# Changing a nanobody against a goby lectin domain

The target is a bulb-type lectin domain-containing protein from Gobiidae.

Target sequence: MRALQSHSRPTLTLTCALCRTMSRTSISTNQELRCGEFIESLNGEYYAIMQHDSNMVVYKRDHGPVWATGTNQCSGTRLVVQSDGDLVLFDSEKSVVWHSCSHVEPLSSTMRLTMCNNGELCLDNDGDTIWSSRANVEEKKK

Starting nanobody, numbered sequentially: QVQLQESGGGLVQPGGSLRLSCAASGTTSNFFLAGWYRQAPGKERELVASIVPDGSTYYAESVEGRFTISRDNVKNTLYLQMNSLKPEDTAMYYCRDEIRDSWGQGTQVTVSS

Computed backbone of the complex, before any changes:
């Protein structure tokens, strides 16, 4: 029943903020961020945004971008947390536009991508960090 | 509770211009991630333009070069400048605060001879 939404007094107003439910601090194995979606740090200072221009960008509120995949000239539509430990930006034809190069074995169902309070976007395998936005990507330049 | 109120819609001739405004109230925070959407009768709501926190903008292909999204942090207002309007731009236009998942009630834009 949705009566509480229409007749609720402002008791536990934080419940209404949680009713947004689209505001998350993390996504897990086989979940994705599609264009316009984001995760936010618990302290509200950082946002990791999958943008409509194909770029995946971490912003610090009131400051600007602090990290990005740099894919704003590409056709990426969704950022996927894969069970093999790779964080992958795909286009609509399932071609890889960008990836974190953090493949691990064995496959895991306990991957988690978190927008952390310190401004890092971190990918964890069962609580162990396997990639972060501040780590150097092992891709050769160009 | 953030509340969004659109204004500036109306009836206009092809080739004309309109400026939509979306005033935010119930918050002191400025627009951070926001956009304009439109819905024509019998069609799905579509993104028209968005603005991201660093001020960069995205436009649907159908409006690129004709529409401009902007925000005024002093007035806490999101704008959509619509130039060279065409009959296919006829729709109900909505602003959205993406962070708060808040929508305005919409303003009608009708482009006809």
């Amino acid at each position: 029943m949705r009566a509480l939404q229409s007749h609720s007094r402002p008791t536990l107003t934080l419940t209404c903020a949680l009713c947004r439910t689209m505001s998350r601090t993390s996504i897990s194995t086989n979940q994705e961020l599609r264009c316009g979606e984001f995760i936010e740090s618990l302290n509200g200072e950082y946002y990791a945004i999958m943008q409509h221009d194909s770029n995946m960008v971490v912003y610090k509120r009131d400051h600007g971008p602090v990290w990005a995949t740099g894919t704003n000239q590409c056709s990426g539509t969704r950022l996927v947390v894969q069970s093999d430990g790779d964080l992958v930006l795909f286009d609509s034809e399932k071609s890889v536009v960008w990836h974190s190069c953090s493949h691990v074995e064995p496959l895991s169902s306990t991957m988690r991508l978190t927008m952390c309070n310190n401004g890092e976007l971190c990918l964890d395998n069962d609580g162990d960090t396997i990639w972060s936005s501040r780590a150097n990507v092992e891709e050769k330049k160009k | 509770q953030v509340q969004l109120q659109e204004s500036g819609g109306g009836l206009v001739q092809p080739g004309g211009s309109l400026r939509l405004s979306c005033a935010a109230s119930g918050t002191t925070s400025n627009f951070f991630l926001a956009g304009w959407y439109r819905q024509a009768p019998g069609k799905e709501r579509e993104l028209v333009a968005s603005i991201v926190p660093d001020g960069s903008t995205y436009y649907a292909e159908s409006v690129e070069g004709r529409f401009t999204i902007s925000r005024d942090n002093v007035k806490n207002t999101l704008y959509l400048q619509m130039n060279s309007l065409k009959p296919e731009d006829t729709a109900m236009y909505y602003c959205r605060d993406e962070i708060r998942d808040s929508w305005g009630q919409g303003t009608q834009v009708t482009v006809s001879s």

All structures and binding effects described here are computed, not measured.

## N30S and F32Q

In the binder's CDR1, Asn30 grazes target Arg61, and Phe32 lies against target Tyr47, Tyr59 and Arg61. How does the variant's predicted binding compare with that of the parent, the best design so far?

It is worse. The pose shifts, and both new residues hydrogen-bond to target Asp62, which probably cannot repay the lost aromatic packing.

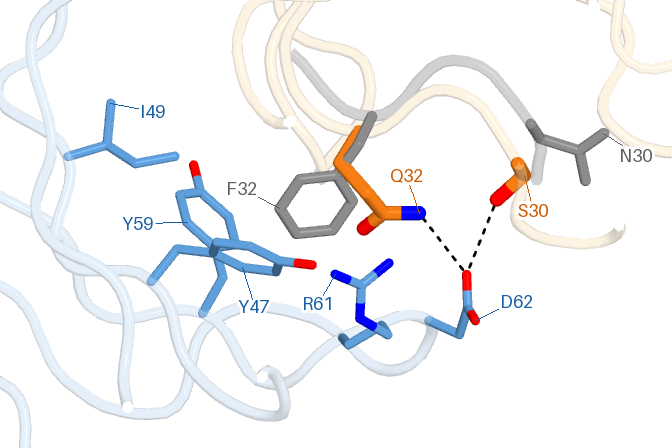
N30S and F32Q near target Tyr59, Arg61 and Asp62, with old side chains gray, new ones orange and the target blue. The close-ups each come from a single predicted structure, whose polar contacts are dashed; the discussion ignores those that don't recur across predictions.

## V52L and Y58Q

In CDR2, Val52 rests on target Gln51 and Tyr58 on target His52. Is the variant expected to keep, gain or lose binding?

It is expected to lose much of it. No reliable pose emerges, so the cause is unclear.

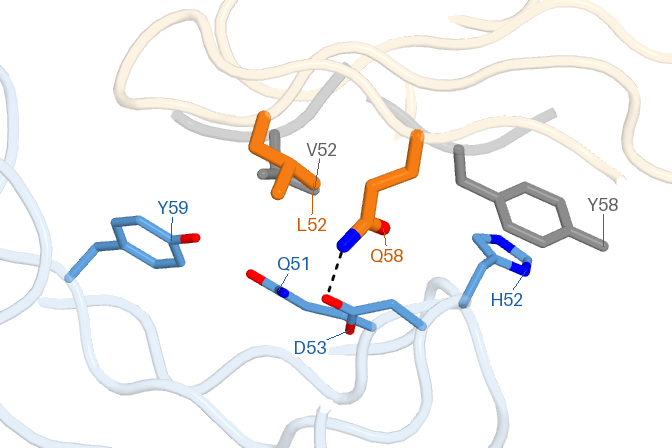
V52L and Y58Q near target Gln51 and His52.

## I99L and R100E

In CDR3, Ile99 packs against target Phe38 and Tyr47, while Arg100 sits near the like-charged target Arg61. Which way does predicted binding move?

Sharply downward. Although glutamate should relieve the repulsion, the model cannot place this binder confidently.

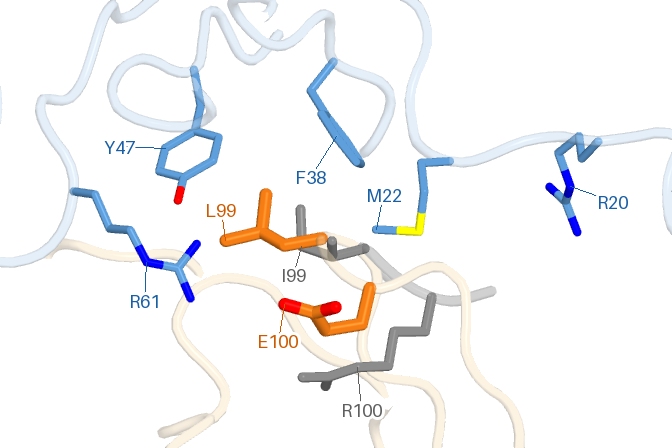
I99L and R100E near target Phe38, Tyr47 and Arg61.

## P53F and D101M

CDR2's Pro53 nestles against target Ile49 and Tyr59; CDR3's Asp101 brushes target Arg20. Is the prediction better, worse or a tie?

Far worse, with no dependable pose. Proline's compact, rigid ring may suit this hydrophobic patch.

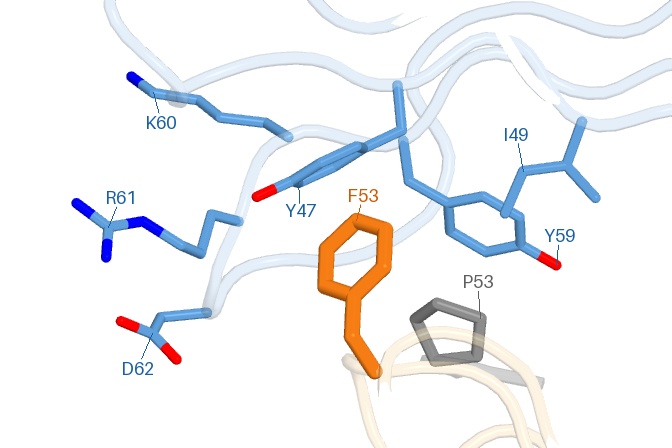
P53F near target Ile49 and Tyr59.

## N30S and V52Y

Asn30 skims target Arg61, and Val52 contacts target Gln51. Is a colleague right to expect weaker binding?

No, predicted binding improves, and this variant becomes the parent. In a shifted pose, Ser30 has no steady contact, while Tyr52 packs against target Gln51 and hydrogen-bonds to the backbone of target His52. That bond may help, though neither change is tested alone.

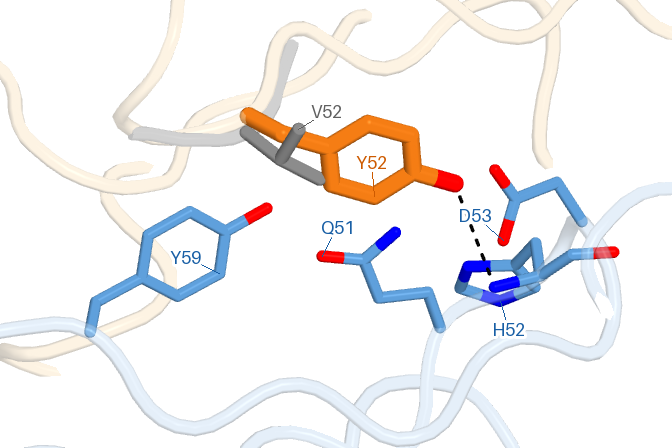
V52Y near target Gln51 and His52.

## Y52R and P53A

Tyr52 holds target Gln51 and the His52 backbone; Pro53 meets target Ile49 and Tyr59. On predicted binding, keep or toss?

Toss: it falls steeply, and no convincing pose remains. Disturbing two adjacent contacts may unseat CDR2.

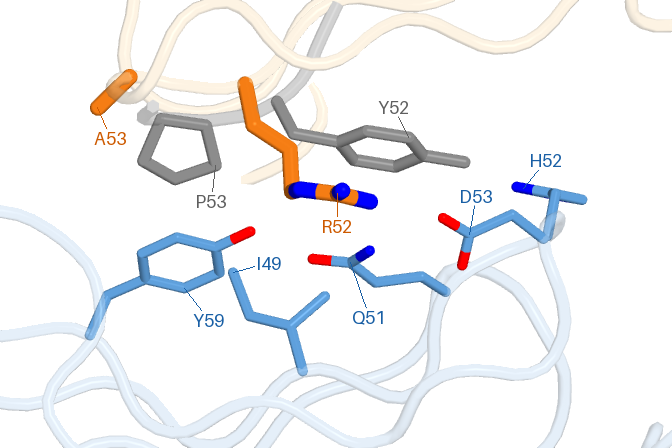
Y52R and P53A, overlaid on the parent's pose, near target Ile49, Gln51 and Tyr59.

## P53V and D101N

Pro53 sits on target Ile49 and Tyr59, and Asp101 now grazes target Thr21. How does modelled binding compare with the parent's?

It is much weaker, and the pose is uncertain. Valine is hydrophobic too, so proline's backbone constraint may matter.

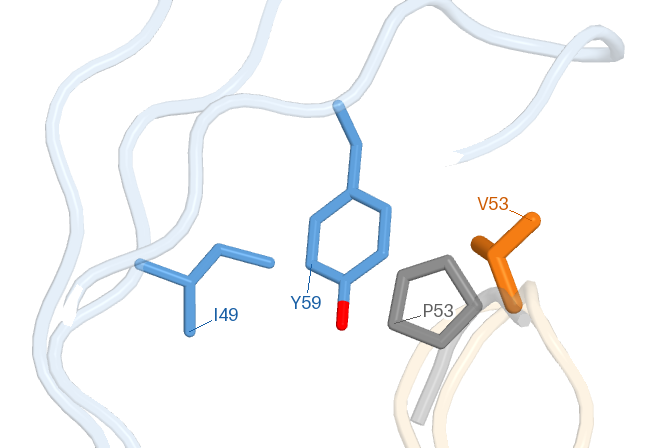
P53V, overlaid on the parent's pose, near target Ile49 and Tyr59.

## Y58Q and D101P

Tyr58 leans on target His52 and Asp53; Asp101 hardly reaches target Thr21. Should we expect binding to hold, rise or fall?

A large fall is predicted, without a trustworthy pose. Proline might distort CDR3, but the changes cannot be separated.

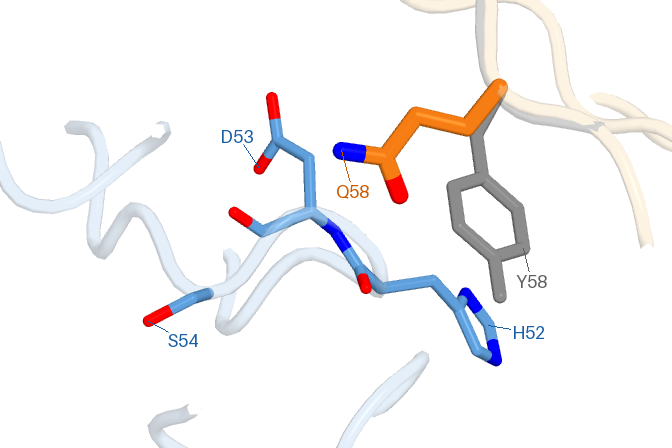
Y58Q, overlaid on the parent's pose, near target His52 and Asp53.

## Y52S and I99L

Tyr52 engages target Gln51 and the His52 backbone, while Ile99 touches target Phe38 and Tyr47. In which direction does computed binding go?

Downward. Leu99 keeps both contacts, but Ser52 only brushes target Gln51 and Tyr59. As the pose shifts, Phe32 leaves target Arg61, while Ser29 and Asp54 gain hydrogen bonds to target Arg61 and Tyr59, respectively. The looser hold at position 52 is a plausible cause.

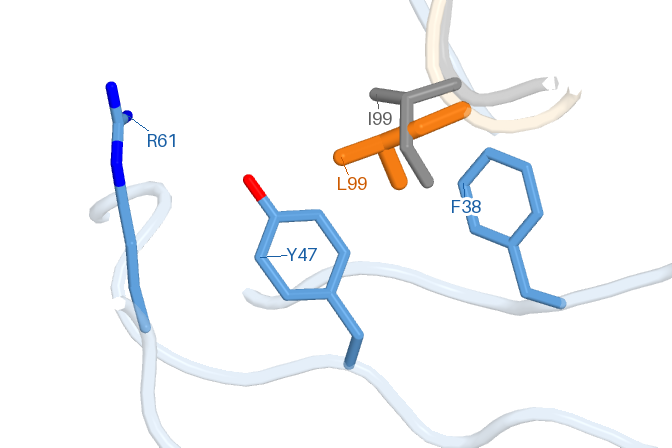
I99L near target Phe38 and Tyr47.

## P53K and Y58R

Pro53 contacts target Ile49 and Tyr59, and Tyr58 covers target His52 and Asp53. Better, worse or tied in the prediction?

Much worse, with no settled pose. Charged, flexible lysine seems a poor match for proline's hydrophobic site.

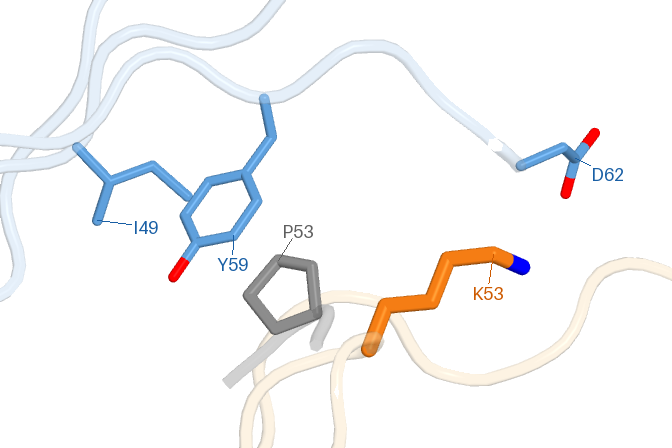
P53K, overlaid on the parent's pose, near target Ile49 and Tyr59.

## F32M and Y58M

Phe32 packs against target Tyr47, Tyr59 and Arg61, and Tyr58 against target His52 and Asp53. Would a colleague be right to predict poorer binding?

Yes, predicted binding is far poorer, and the placement is unreliable. Methionine may not replace a flat ring at position 32.

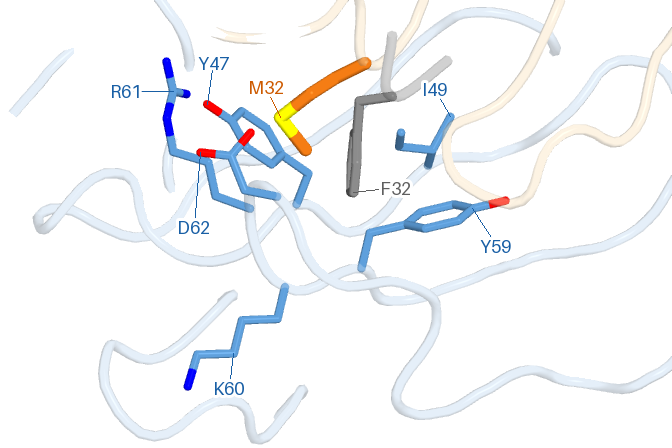
F32M near target Tyr47, Tyr59 and Arg61.

## Y52D and Y58G

Tyr52 meets target Gln51 and the His52 backbone; Tyr58 rests on target His52 and Asp53. Do the predictions say keep or toss?

Keep: modelled binding improves, giving a new parent. Asp52 retains the backbone bond and packs against target Gln51 and His52, while Gly58 merely grazes that histidine.

The pose shifts. Phe32 gains target Ile49, Leu33 gains target Phe38, and Asp54 hydrogen-bonds to target Gln51. Packing is lost between Phe32 and target Arg61, framework Leu47 and target His52, and Asp54 and target Tyr59. Removing two bulky rings may let the binder settle more snugly.

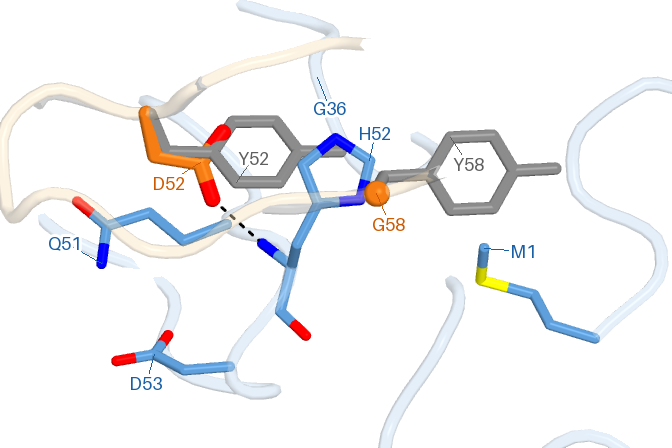
Y52D and Y58G near target Gln51 and His52, with the earlier binder overlaid on the variant's pose.

## L33F and G58Y

CDR1's Leu33 fits against target Gly36, Phe38 and Ile49; Gly58 skims target His52. How does predicted binding compare?

It is far worse. Tyr58 packs against target His52, but Phe33 misses target Phe38. The shifted pose also pulls Phe32 off target Ile49 and moves Asp52 off target His52, near the like-charged target Asp53. The added bulk probably spoils the fit.

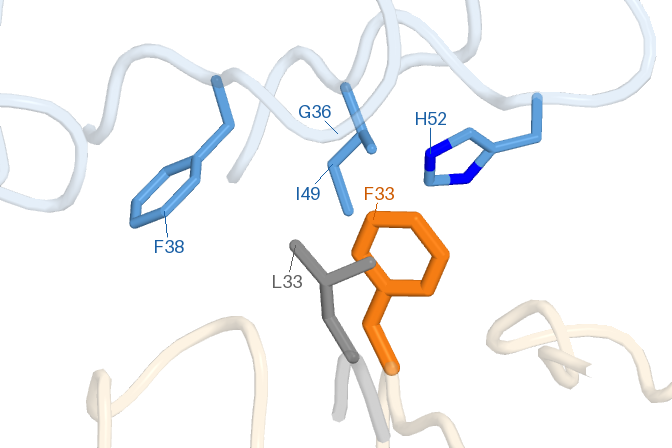
L33F near target Gly36, Phe38 and Ile49.

## S50D and D101G

CDR2's Ser50 packs against and hydrogen-bonds to target His52; Asp101 has no steady contact. Is binding expected to hold, gain or lose?

A gain is expected, and the variant becomes the parent. The pose shifts, Asp50 keeps both interactions, and Gly101 makes no lasting contact. The contacts do not explain the gain, though a carboxylate may partner histidine better, or glycine may relax CDR3.

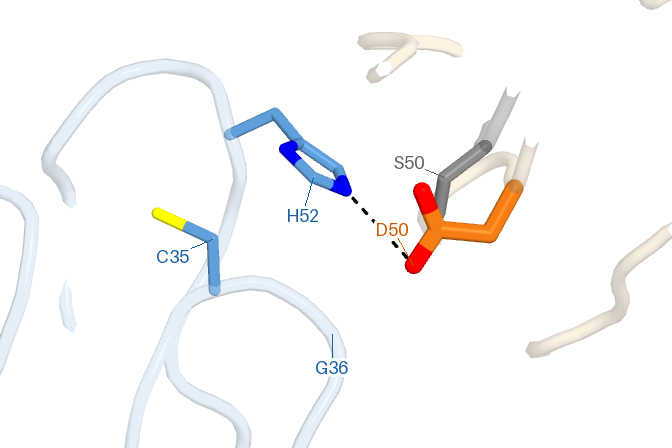
S50D near target His52.

## L33F and D52Y

Leu33 touches target Gly36, Phe38 and Ile49; Asp52 contacts target Gln51 and His52, including the backbone bond. Which way does modelled binding go?

Steeply down. Tyr52 keeps those contacts and adds target Ile49, but Phe33 again misses target Phe38. The pose shifts, taking Phe32 off target Ile49 and costing Asp50 and Ser56 their packing on target His52. New hydrogen bonds, from Asp54 to target Tyr59 and Ser56 to target Gln51, apparently cannot compensate.

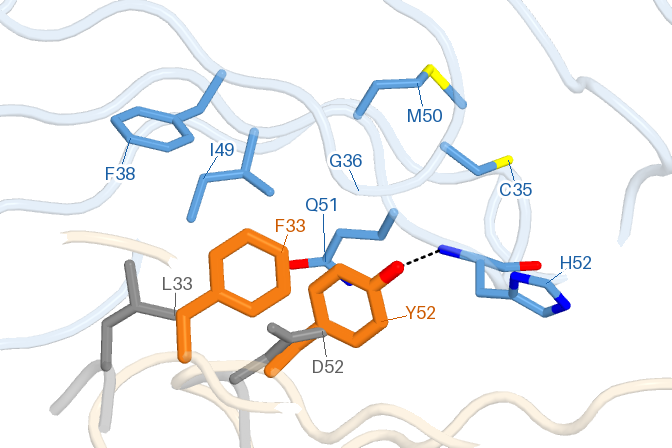
L33F and D52Y near target Phe38, Ile49 and His52.

## D52Y and G58Y

Asp52 holds target Gln51 and His52, and Gly58 brushes that histidine. Is the computed result better, worse or a tie?

Far worse. In a different pose, Tyr52 keeps the backbone bond and packs against target Gln51 and Asp53, while Tyr58 rests on target His52. An earlier parent carried both tyrosines, so this supports the smaller pair without singling out either member.

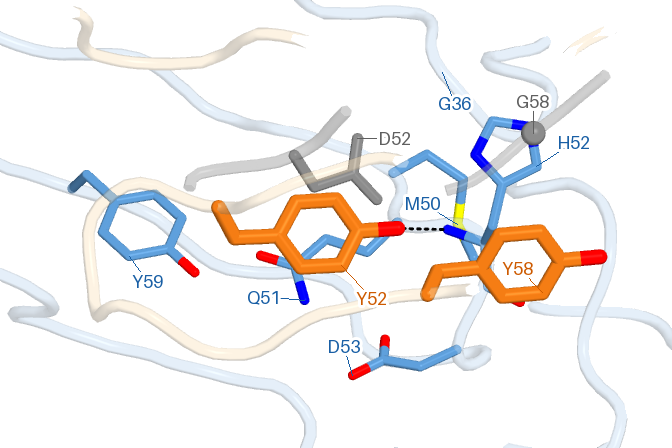
D52Y and G58Y near target Gln51, His52 and Asp53.

## L33F and G101D

Leu33 lies against target Gly36, Phe38 and Ile49; Gly101 has no stable contact. A colleague expects weaker binding: does the model agree?

Yes, it predicts a large loss and finds no credible pose. Every Phe33 variant fares badly, suggesting a site too tight for the ring.

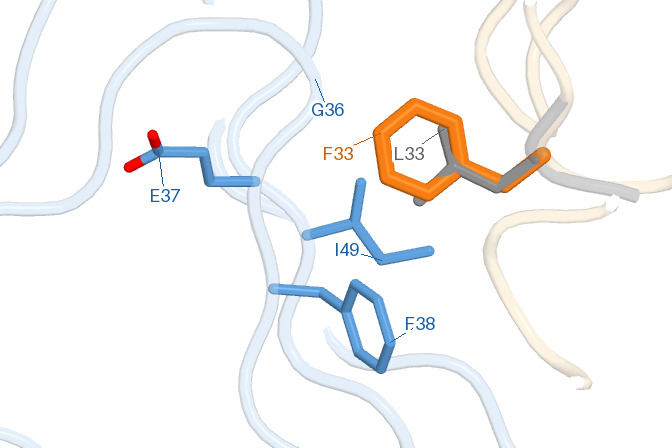
L33F, overlaid on the parent's pose, near target Gly36, Phe38 and Ile49.

## E98V and R100D

In CDR3, Glu98 grazes target Phe38, and Arg100 remains near target Arg61. Keep or toss, judging by predicted binding?

Toss: it drops sharply. Val98 packs against target Phe38, but Asp100 finds no steady partner, and the shifted pose takes Leu33 off target Gly36. Removing an apparent charge conflict need not create an attraction.

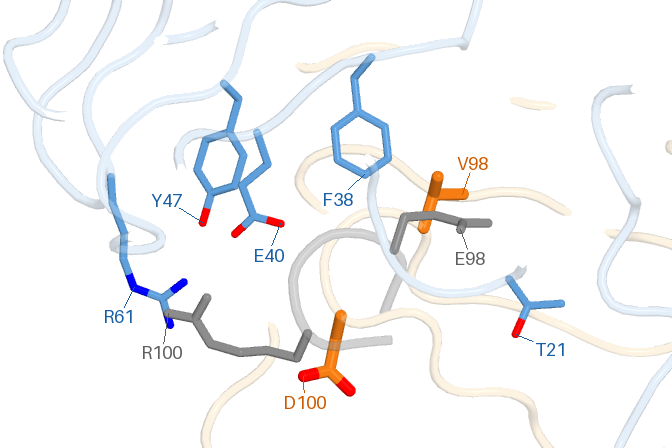
E98V and R100D near target Phe38 and Arg61.

## What this target wants

The best design carries N30S, S50D, V52D, Y58G and D101G. It has a confidently modelled interface and far better predicted binding than the start.

Final sequence: QVQLQESGGGLVQPGGSLRLSCAASGTTSSFFLAGWYRQAPGKERELVADIDPDGSTGYAESVEGRFTISRDNVKNTLYLQMNSLKPEDTAMYYCRDEIRGSWGQGTQVTVSS

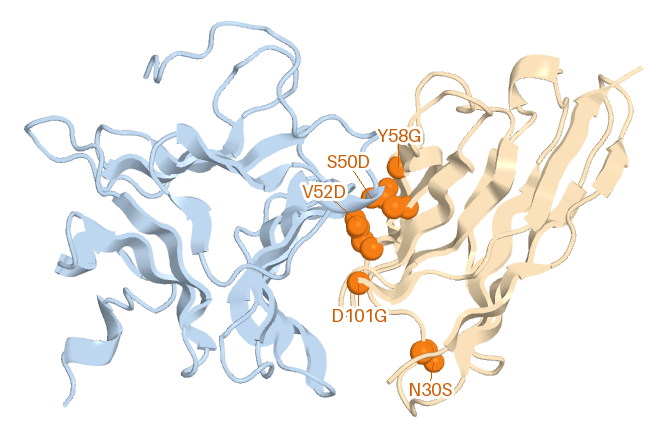
The final complex, with target pale blue, binder pale orange and changed side chains as orange spheres.

The predictions favor hydrophobic cover for the target's strands: aromatic Phe32 and rigid Pro53 on target Ile49 and Tyr59, Leu33 on target Gly36, Phe38 and Ile49, and Ile99 on target Phe38 and Tyr47. Around target Gln51 and His52, they favor short hydrogen-bonding side chains, namely Asp50, Asp52 and Asp54, with glycine leaving room at position 58.

They disfavor replacing Phe32 or Pro53, enlarging Leu33 to phenylalanine, restoring both CDR2 tyrosines, and making position 100 acidic. Because all changes come in pairs, each single-position preference remains an inference.